# Nanobody substitutions against a Burkholderiaceae DUF3331 domain-containing protein

Target sequence: MQTLAPAANGMRITILESSGDRLLVRWVESGKCHFGEQRWRLGIASRSGTCALSGQYIRRGQMVYRPAERPRPPNHTAMIAPEALAQRL

Starting nanobody, numbered sequentially along the chain: QVQLVESGGGLVQPGGSLRLSCVDSRSSKGKYIENWYRQAPGKERELVAALVYRNRTLYADSVKGRFTISRDNAKNTVYLQMRDLKPEDTAVYYCNLLDFANPELSPWGQGTQVTVSS

Structure prediction before any mutation:
């Protein structure tokens, strides 16, 4: 599994909207993928990893936002911890 | 003061059923995510089920089809109906009302023990 940690060169993530269990995310990963507006929803982490916004550790089984677009996007393993949204203000 | 009280745990044989209850004394009308977590000895606390804004449910893969989360709004009570219990379901179960805007207002109860003994 490839980690989408904030330290990755050329990576930018912007939270465009946050509404309950949904996010609208701008995801720019140079040379790989670009989403001007990508829908994310709350779900359960299927594996451990790191939050794409904060870099904090995420446990398997933890509640996280995940991409909810169909078909499955290139960044489908990416996760954002809900706590990271409150703390970025 | 917000108080969450879990009940309904106990000792049960494999294949059995239990219904856990979580009472929230504050009667808040705010938007919350009602959760059940569990923690087995030597393991991290893990999410079992969530009721997202009273209409969408989430379940851990290990409990899908066996556990059901629900709410009685009149009693401010959240339930976790557990069926077809297995030894790996043995844990302390905690309820939580999560408000992402004010995470410090998301208390944990003392938990209720569920033991599934073969």
């Amino acid at each position: 599994m490839q980690t989408l940690a904030p330290a990755a060169n050329g990576m930018r993530i912007t939270i465009l909207e946050s509404s309950g269990d949904r996010l609208l995310v701008r995801w720019v990963e140079s040379g790989k993928c670009h989403f001007g507006e990508q829908r994310w929803r709350l779900g359960i982490a299927s594996r451990s990893g790191t939050c794409a916004l904060s870099g904090q550790y995420i446990r398997r089984g933890q509640m996280v936002y995940r991409p909810a677009e169909r078909p499955r996007p290139p960044n489908h393993t990416a996760m954002i911890a809900p706590e990271a949204l409150a703390q970025r203000l | 003061q917000v108080q969450l009280v879990e009940s309904g745990g106990g000792l049960v044989q494999p294949g059995g059923s239990l219904r856990l209850s979580c009472v929230d004394s504050r009667s808040s009308k705010g938007k919350y995510i009602e959760n059940w977590y569990r923690q087995a000895p030597g393991k991290e606390r893990e999410l079992v089920a969530a009721l997202v804004y009273r209409n969408r449910t989430l379940y851990a893969d290990s409990v899908k089809g066996r556990f059901t989360i629900s709410r009685d709004n009149a009693k401010n009570t959240v339930y976790l109906q557990m069926r077809d219990l297995k030894p790996e379901d043995t844990a302390v179960y905690y309820c939580n009302l999560l408000d992402f805007a004010n995470p410090e207002l998301s208390p944990w109860g003392q938990g209720t023990q569920v033991t599934v003994s073969s």

Every structure and outcome here comes from computation, with no laboratory measurement behind it.

## I33W

What does a bulkier side chain do in CDR1? The binder's I33 becomes tryptophan. The starting design has no reliable docking position, so isoleucine has no known partners.

Result: The substitution is predicted to be harmful. The variant's placement is also uncertain, leaving no contacts to explain the loss.

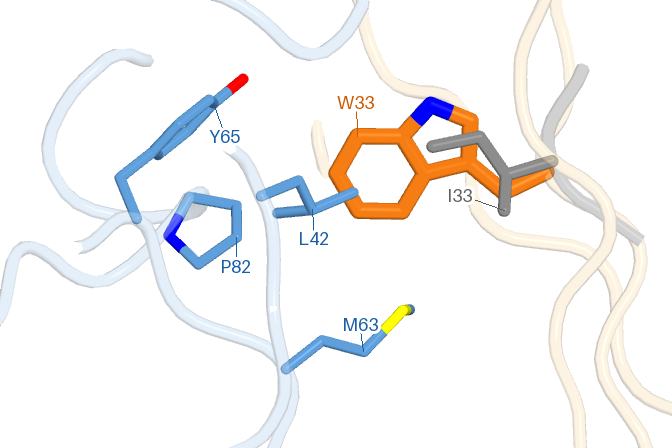
I33W near target L42, M63, Y65 and P82, with the old side chain gray, the new one orange and target residues blue. Throughout, dashed lines are the polar contacts of just the one model drawn; the text follows the consensus of the predictions, so the two can differ.

## V52E + R56Y + Y59F

How does CDR2 respond to a shift in charge? This variant adds an acid at 52, trades arginine for tyrosine at 56 and removes a hydroxyl at 59. None of the original residues has dependable contacts.

Result: The modelled interaction gets weaker. The complex remains unresolved, and no single substitution can be blamed.

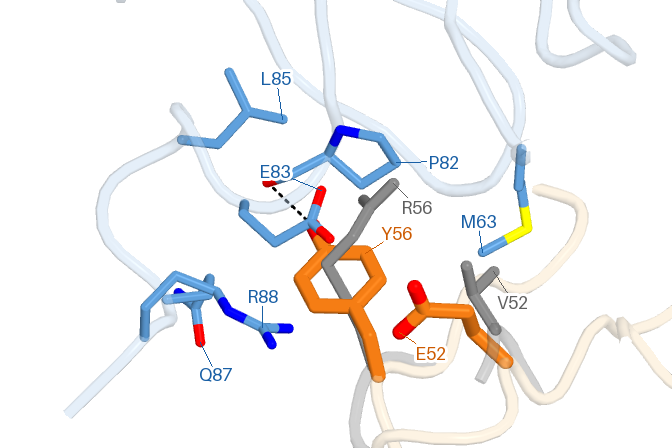
R56Y and V52E with target M63, P82, E83, L85, Q87 and R88, the old binder overlaid on the new pose.

## K31G

Does the lysine in CDR1 matter? The binder's K31, which has no established partner, gives way to glycine, removing a positive charge and loosening the backbone.

Result: The change is predicted to be harmless, but brings no gain or settled pose. The starting design remains the running best.

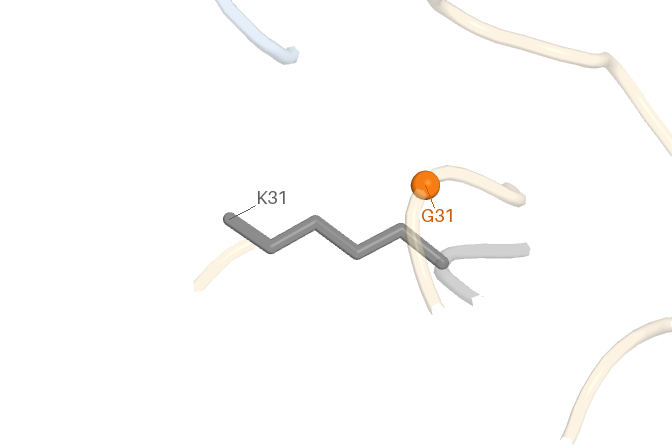
K31G, with no target residue close enough to be drawn.

## N35Q

What about a longer amide at the end of CDR1? Glutamine extends the binder's N35, whose contacts are unknown, by one methylene group.

Result: This variant is a poorer predicted binder. Without a trustworthy pose, the cause is unclear.

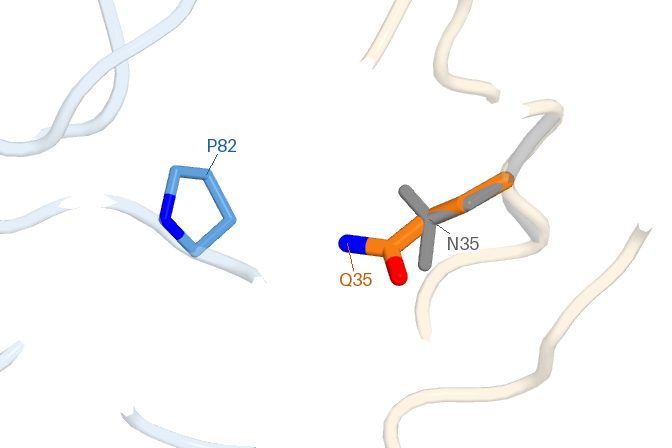
N35Q and target P82, the old binder overlaid on the new pose.

## Y53L + L58I + F100Y

What happens when two loops change together? In CDR2, Y53 loses its ring and L58 becomes its isomer, while F100 in CDR3 gains a hydroxyl. None can yet be placed against the target.

Result: The combination is predicted to be harmful. Docking stays uncertain, and the three effects cannot be separated.

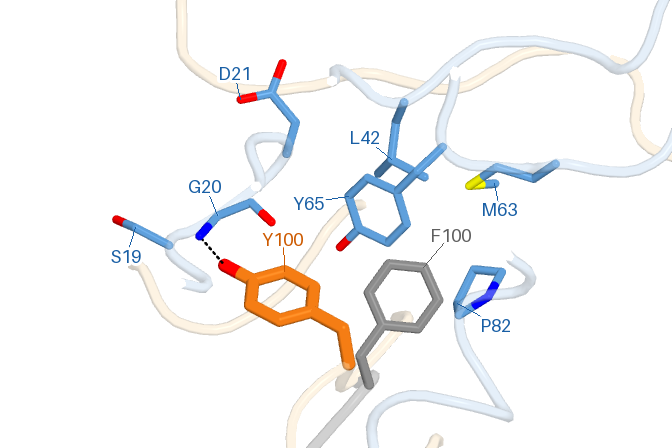
F100Y with target S19, G20, D21, L42, M63, Y65 and P82.

## L58F

Would an aromatic ring suit CDR2? Phenylalanine replaces the binder's L58, still without defined neighbors on the target.

Result: The modelled interaction weakens, with no reliable contacts to say why. The starting design is still the running best.

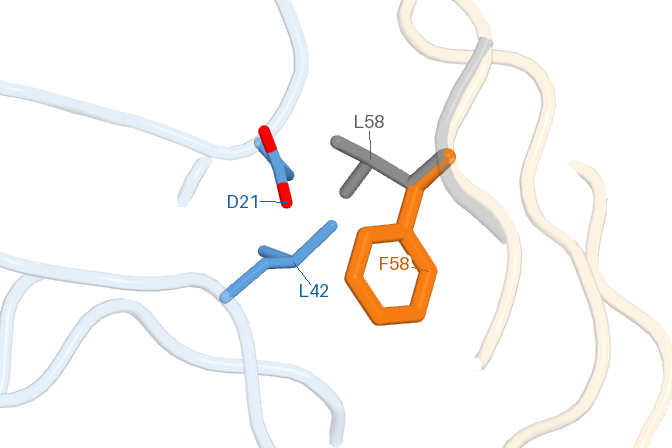
L58F with target D21 and L42, the old binder overlaid on the new pose.

## F100L

How does a smaller hydrophobic residue fare in CDR3? The binder's F100, with no assignable contacts, becomes leucine.

Result: The substitution is predicted to be helpful, and this variant becomes the running best. A credible pose emerges, with L100 resting against P82 in a target helix. Leucine may fit beside the nonpolar proline ring more easily than a broad, rigid aromatic group does.

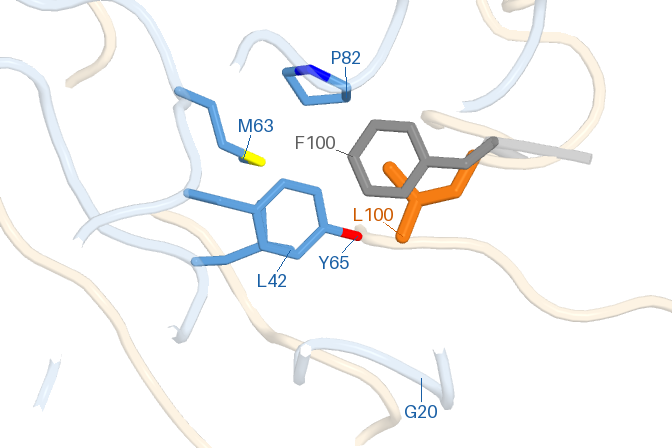
F100L with target G20, L42, M63, Y65 and P82.

## L100Y

Can tyrosine serve at the same position? It replaces the binder's L100, which lies against target P82.

Result: The variant is a poorer predicted binder, and its pose is no longer dependable. Both phenylalanine and tyrosine trail leucine here, suggesting that aromatic bulk is the difficulty. L100 stays.

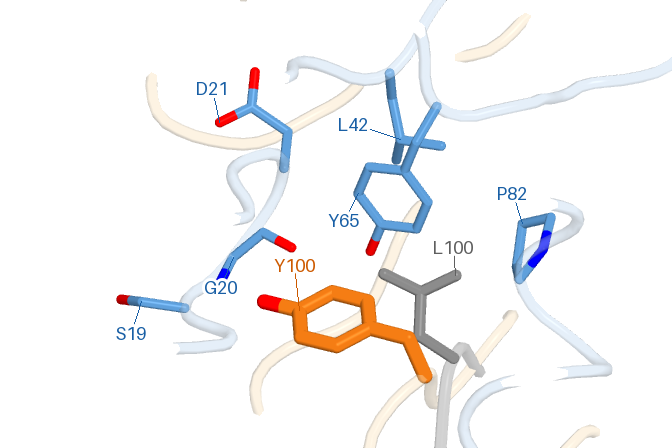
L100Y with target S19, G20, D21, L42, Y65 and P82.

## N35D

What does a charge do at position 35? In the running best, this CDR1 asparagine just grazes M63 on a target strand. Aspartate has nearly the same shape but is negative.

Result: The modelled interaction gets much weaker and the defined pose is lost. A carboxylate beside methionine would probably give up water without finding a compensating partner.

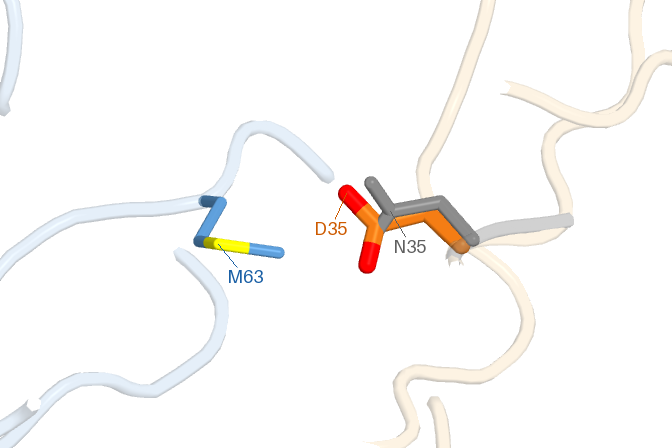
N35D and target M63, the variant overlaid on the earlier design's pose.

## L98D

How does an acid behave in CDR3? The binder's L98, which presses against target M63, becomes aspartate.

Result: This is predicted to be very harmful, leaving no reliable docking position. It likely removes hydrophobic packing and puts a charge in its place. Both aspartates tried near M63 point to a surface that prefers uncharged company.

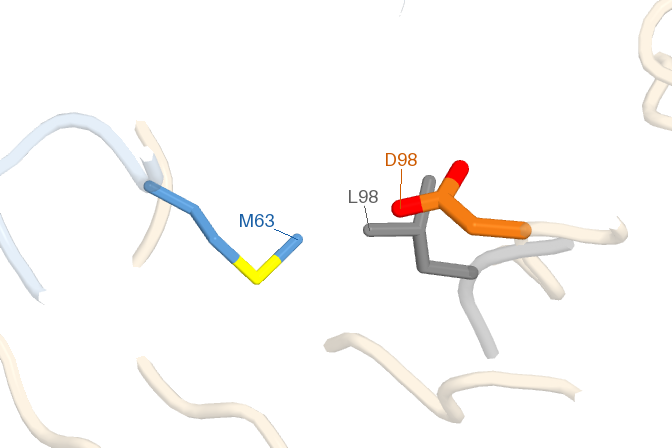
L98D and target M63.

## Y59R

Does position 59 need its ring? The binder's Y59 in CDR2 only brushes target I44, and is swapped for a long, positive arginine.

Result: The change is predicted to be harmless, and the running best keeps tyrosine. Arginine skims I44 just as lightly, suggesting a position at the edge of the interface.

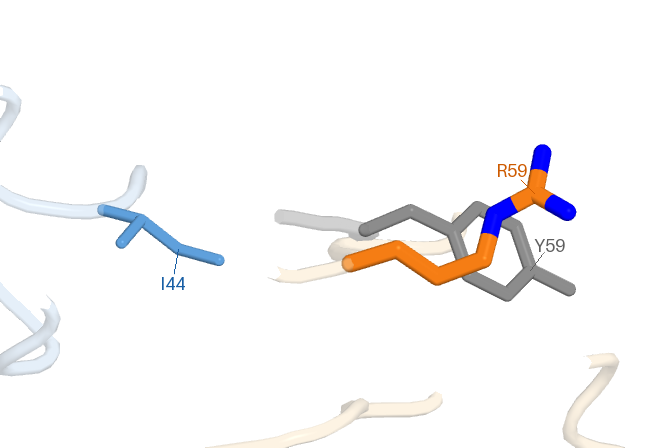
Binder Y59R and target I44.

## Y59W

What about a larger ring there? Tryptophan replaces the same binder tyrosine, with its glancing contact to target I44.

Result: The modelled interaction is essentially unchanged, as is the running best. Tryptophan also makes only marginal contact with I44. With three different side chains faring alike, this position probably contributes little.

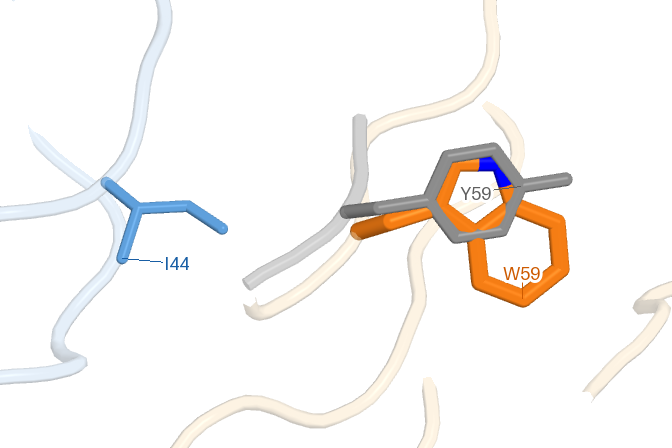
Binder Y59W and target I44.

## I33R + V52N + R56S

What follows from exchanging three contact residues in CDR1 and CDR2? The binder's I33 sits against target M63, and V52 against D21. Binder R56 forms a salt bridge with D21, hydrogen-bonds to the L42 backbone and lies along the target's R41 despite their like charges.

Result: The variant is a far poorer predicted binder, with no settled pose. Serine cannot replace the salt bridge, and arginine at 33 could bring a charge to M63. Either might matter, as might V52N, but the shares are unknown.

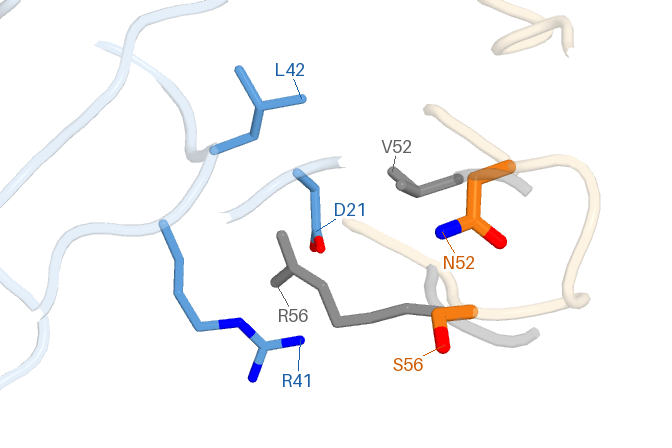
R56S and V52N with target D21, R41 and L42, the variant overlaid on the earlier design's pose.

## L58M

Does flexibility matter at position 58? The binder's L58 in CDR2 covers L42 and G43 on a target strand. Methionine is similarly nonpolar, but longer and unbranched.

Result: Predicted binding holds about level, so leucine stays. M58 keeps both partners and also reaches M63. The added contact may be offset by the cost of holding a flexible chain still.

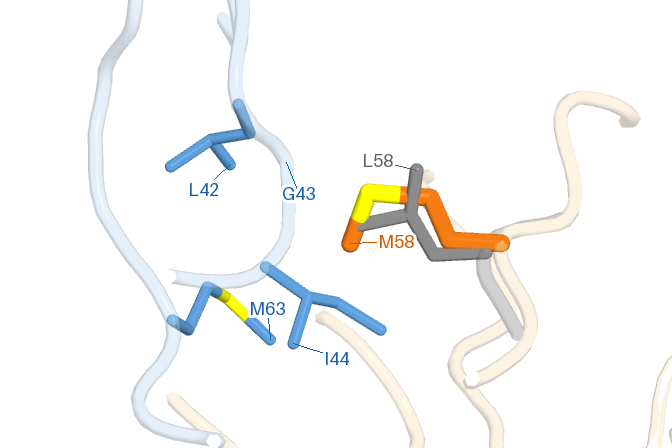
L58M with target L42, G43, I44 and M63.

## Y59R + P103Y + L105Y

What do two CDR3 tyrosines do alongside arginine at 59? The binder's Y59 grazes target I44, P103 rests on the helical residues E83 and A86, and L105 has no consistent partner.

Result: The modelled interaction gets much stronger, and all three substitutions enter the running best. Y103 spreads across target Y65, P82, L85, A86 and L89, while Y105 meets M63. Binder R59 still only skims I44.

Other contacts shift too. Binder I33 gains target L42, L58 gains M63, and L98 gains P82 as L100 leaves it. A backbone hydrogen bond between binder L47 and target G61 disappears. Since Y59R alone was neutral, the tyrosines probably drive the gain by covering more nonpolar surface, though neither was added alone.

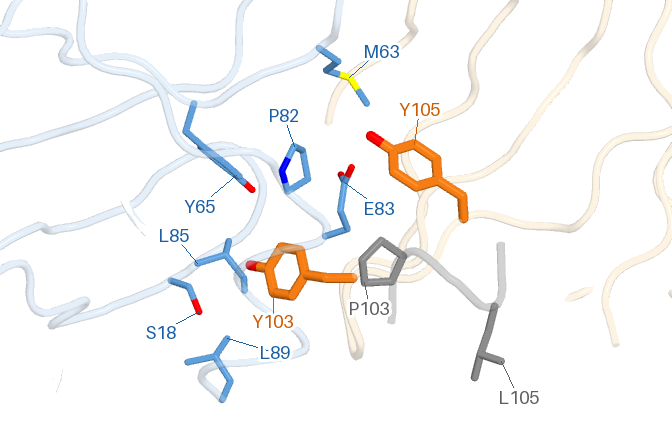
P103Y and L105Y with target S18, M63, Y65, P82, E83, L85 and L89, the old binder overlaid on the new pose.

## N35Q revisited

How does the longer amide behave with CDR3 remodelled? The binder's N35, in only faint contact with target M63, again becomes glutamine.

Result: This time it is predicted to be helpful, and it joins the running best. Q35 settles against M63. Binder Y53 picks up target D21 as V52 loses it, and Y105 gains E83. Glutamine seems to add reach without aspartate's charge. The same substitution hurt the starting design, so its value apparently depends on the surrounding interface.

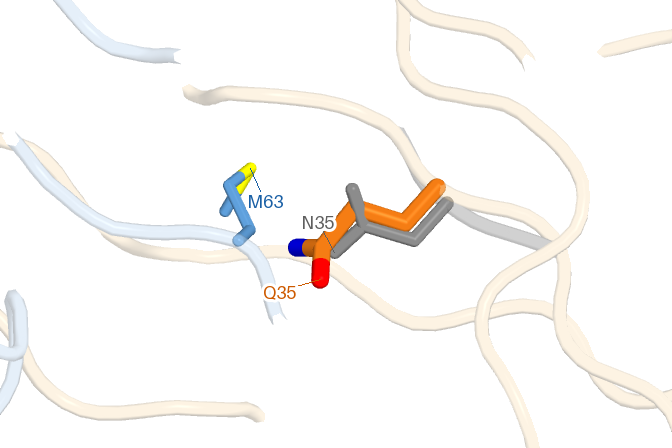
N35Q and target M63.

## Y103L

Can leucine stand in for tyrosine at 103? This CDR3 residue now hydrogen-bonds to target S18 and lies against Y65, P82, L85 and A86.

Result: The variant is a poorer predicted binder, so Y103 stays. Leucine retains only L85, and binder V52 loses its contact with target L42. Hydrophobicity alone seems insufficient: the ring likely spans the gap between strand and helix, while its hydroxyl supplies the hydrogen bond.

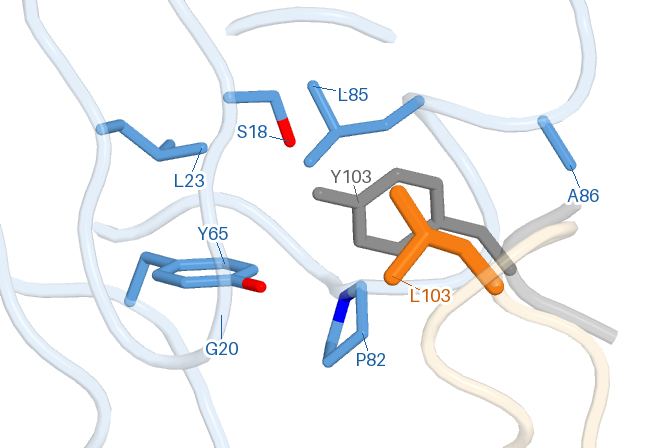
Y103L with target S18, G20, L23, Y65, P82, L85 and A86.

## The best design

The best design carries N35Q + Y59R + F100L + P103Y + L105Y. It is a far better predicted binder than the start, with a confidently modelled interface.

Final sequence: QVQLVESGGGLVQPGGSLRLSCVDSRSSKGKYIEQWYRQAPGKERELVAALVYRNRTLRADSVKGRFTISRDNAKNTVYLQMRDLKPEDTAVYYCNLLDLANYEYSPWGQGTQVTVSS

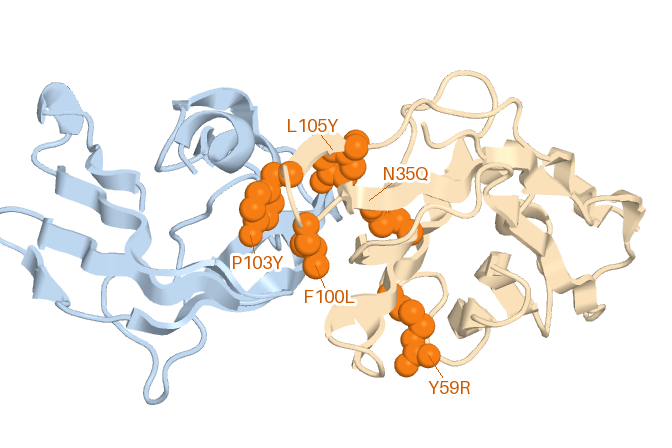
The whole final complex, with the target pale blue, the binder pale orange and side chains that differ from the start as orange spheres.

## What this target wants from a binder

The predictions favor uncharged cover over the target's strands, centered on M63. Binder I33, Q35, L47, L58 and Y105 all meet that methionine, and I33, L47, V52 and L58 cover the neighboring L42 to I44 stretch. Position 58 accepts leucine or methionine, while glutamine at 35 pays off only in the later interface.

In CDR3, they favor tyrosine at 103, linking target S18 and Y65 to the helical P82, L85 and A86. Leucine suits 98, which ends up on P82, and 100, which ends up beside G20.

Polar contacts complete the model. Binder R56 pairs with target D21, with Y53 resting on D21 and R22. In the framework, E44 forms a salt bridge and R45 a backbone hydrogen bond with the target's R59. None of these was tested alone. The binder's own position 59 is tolerant.

The predictions argue against aspartate at 35 or 98, aromatic rings at 100, shrinking Y103 to leucine, and replacing I33, V52 and R56 together with arginine, asparagine and serine.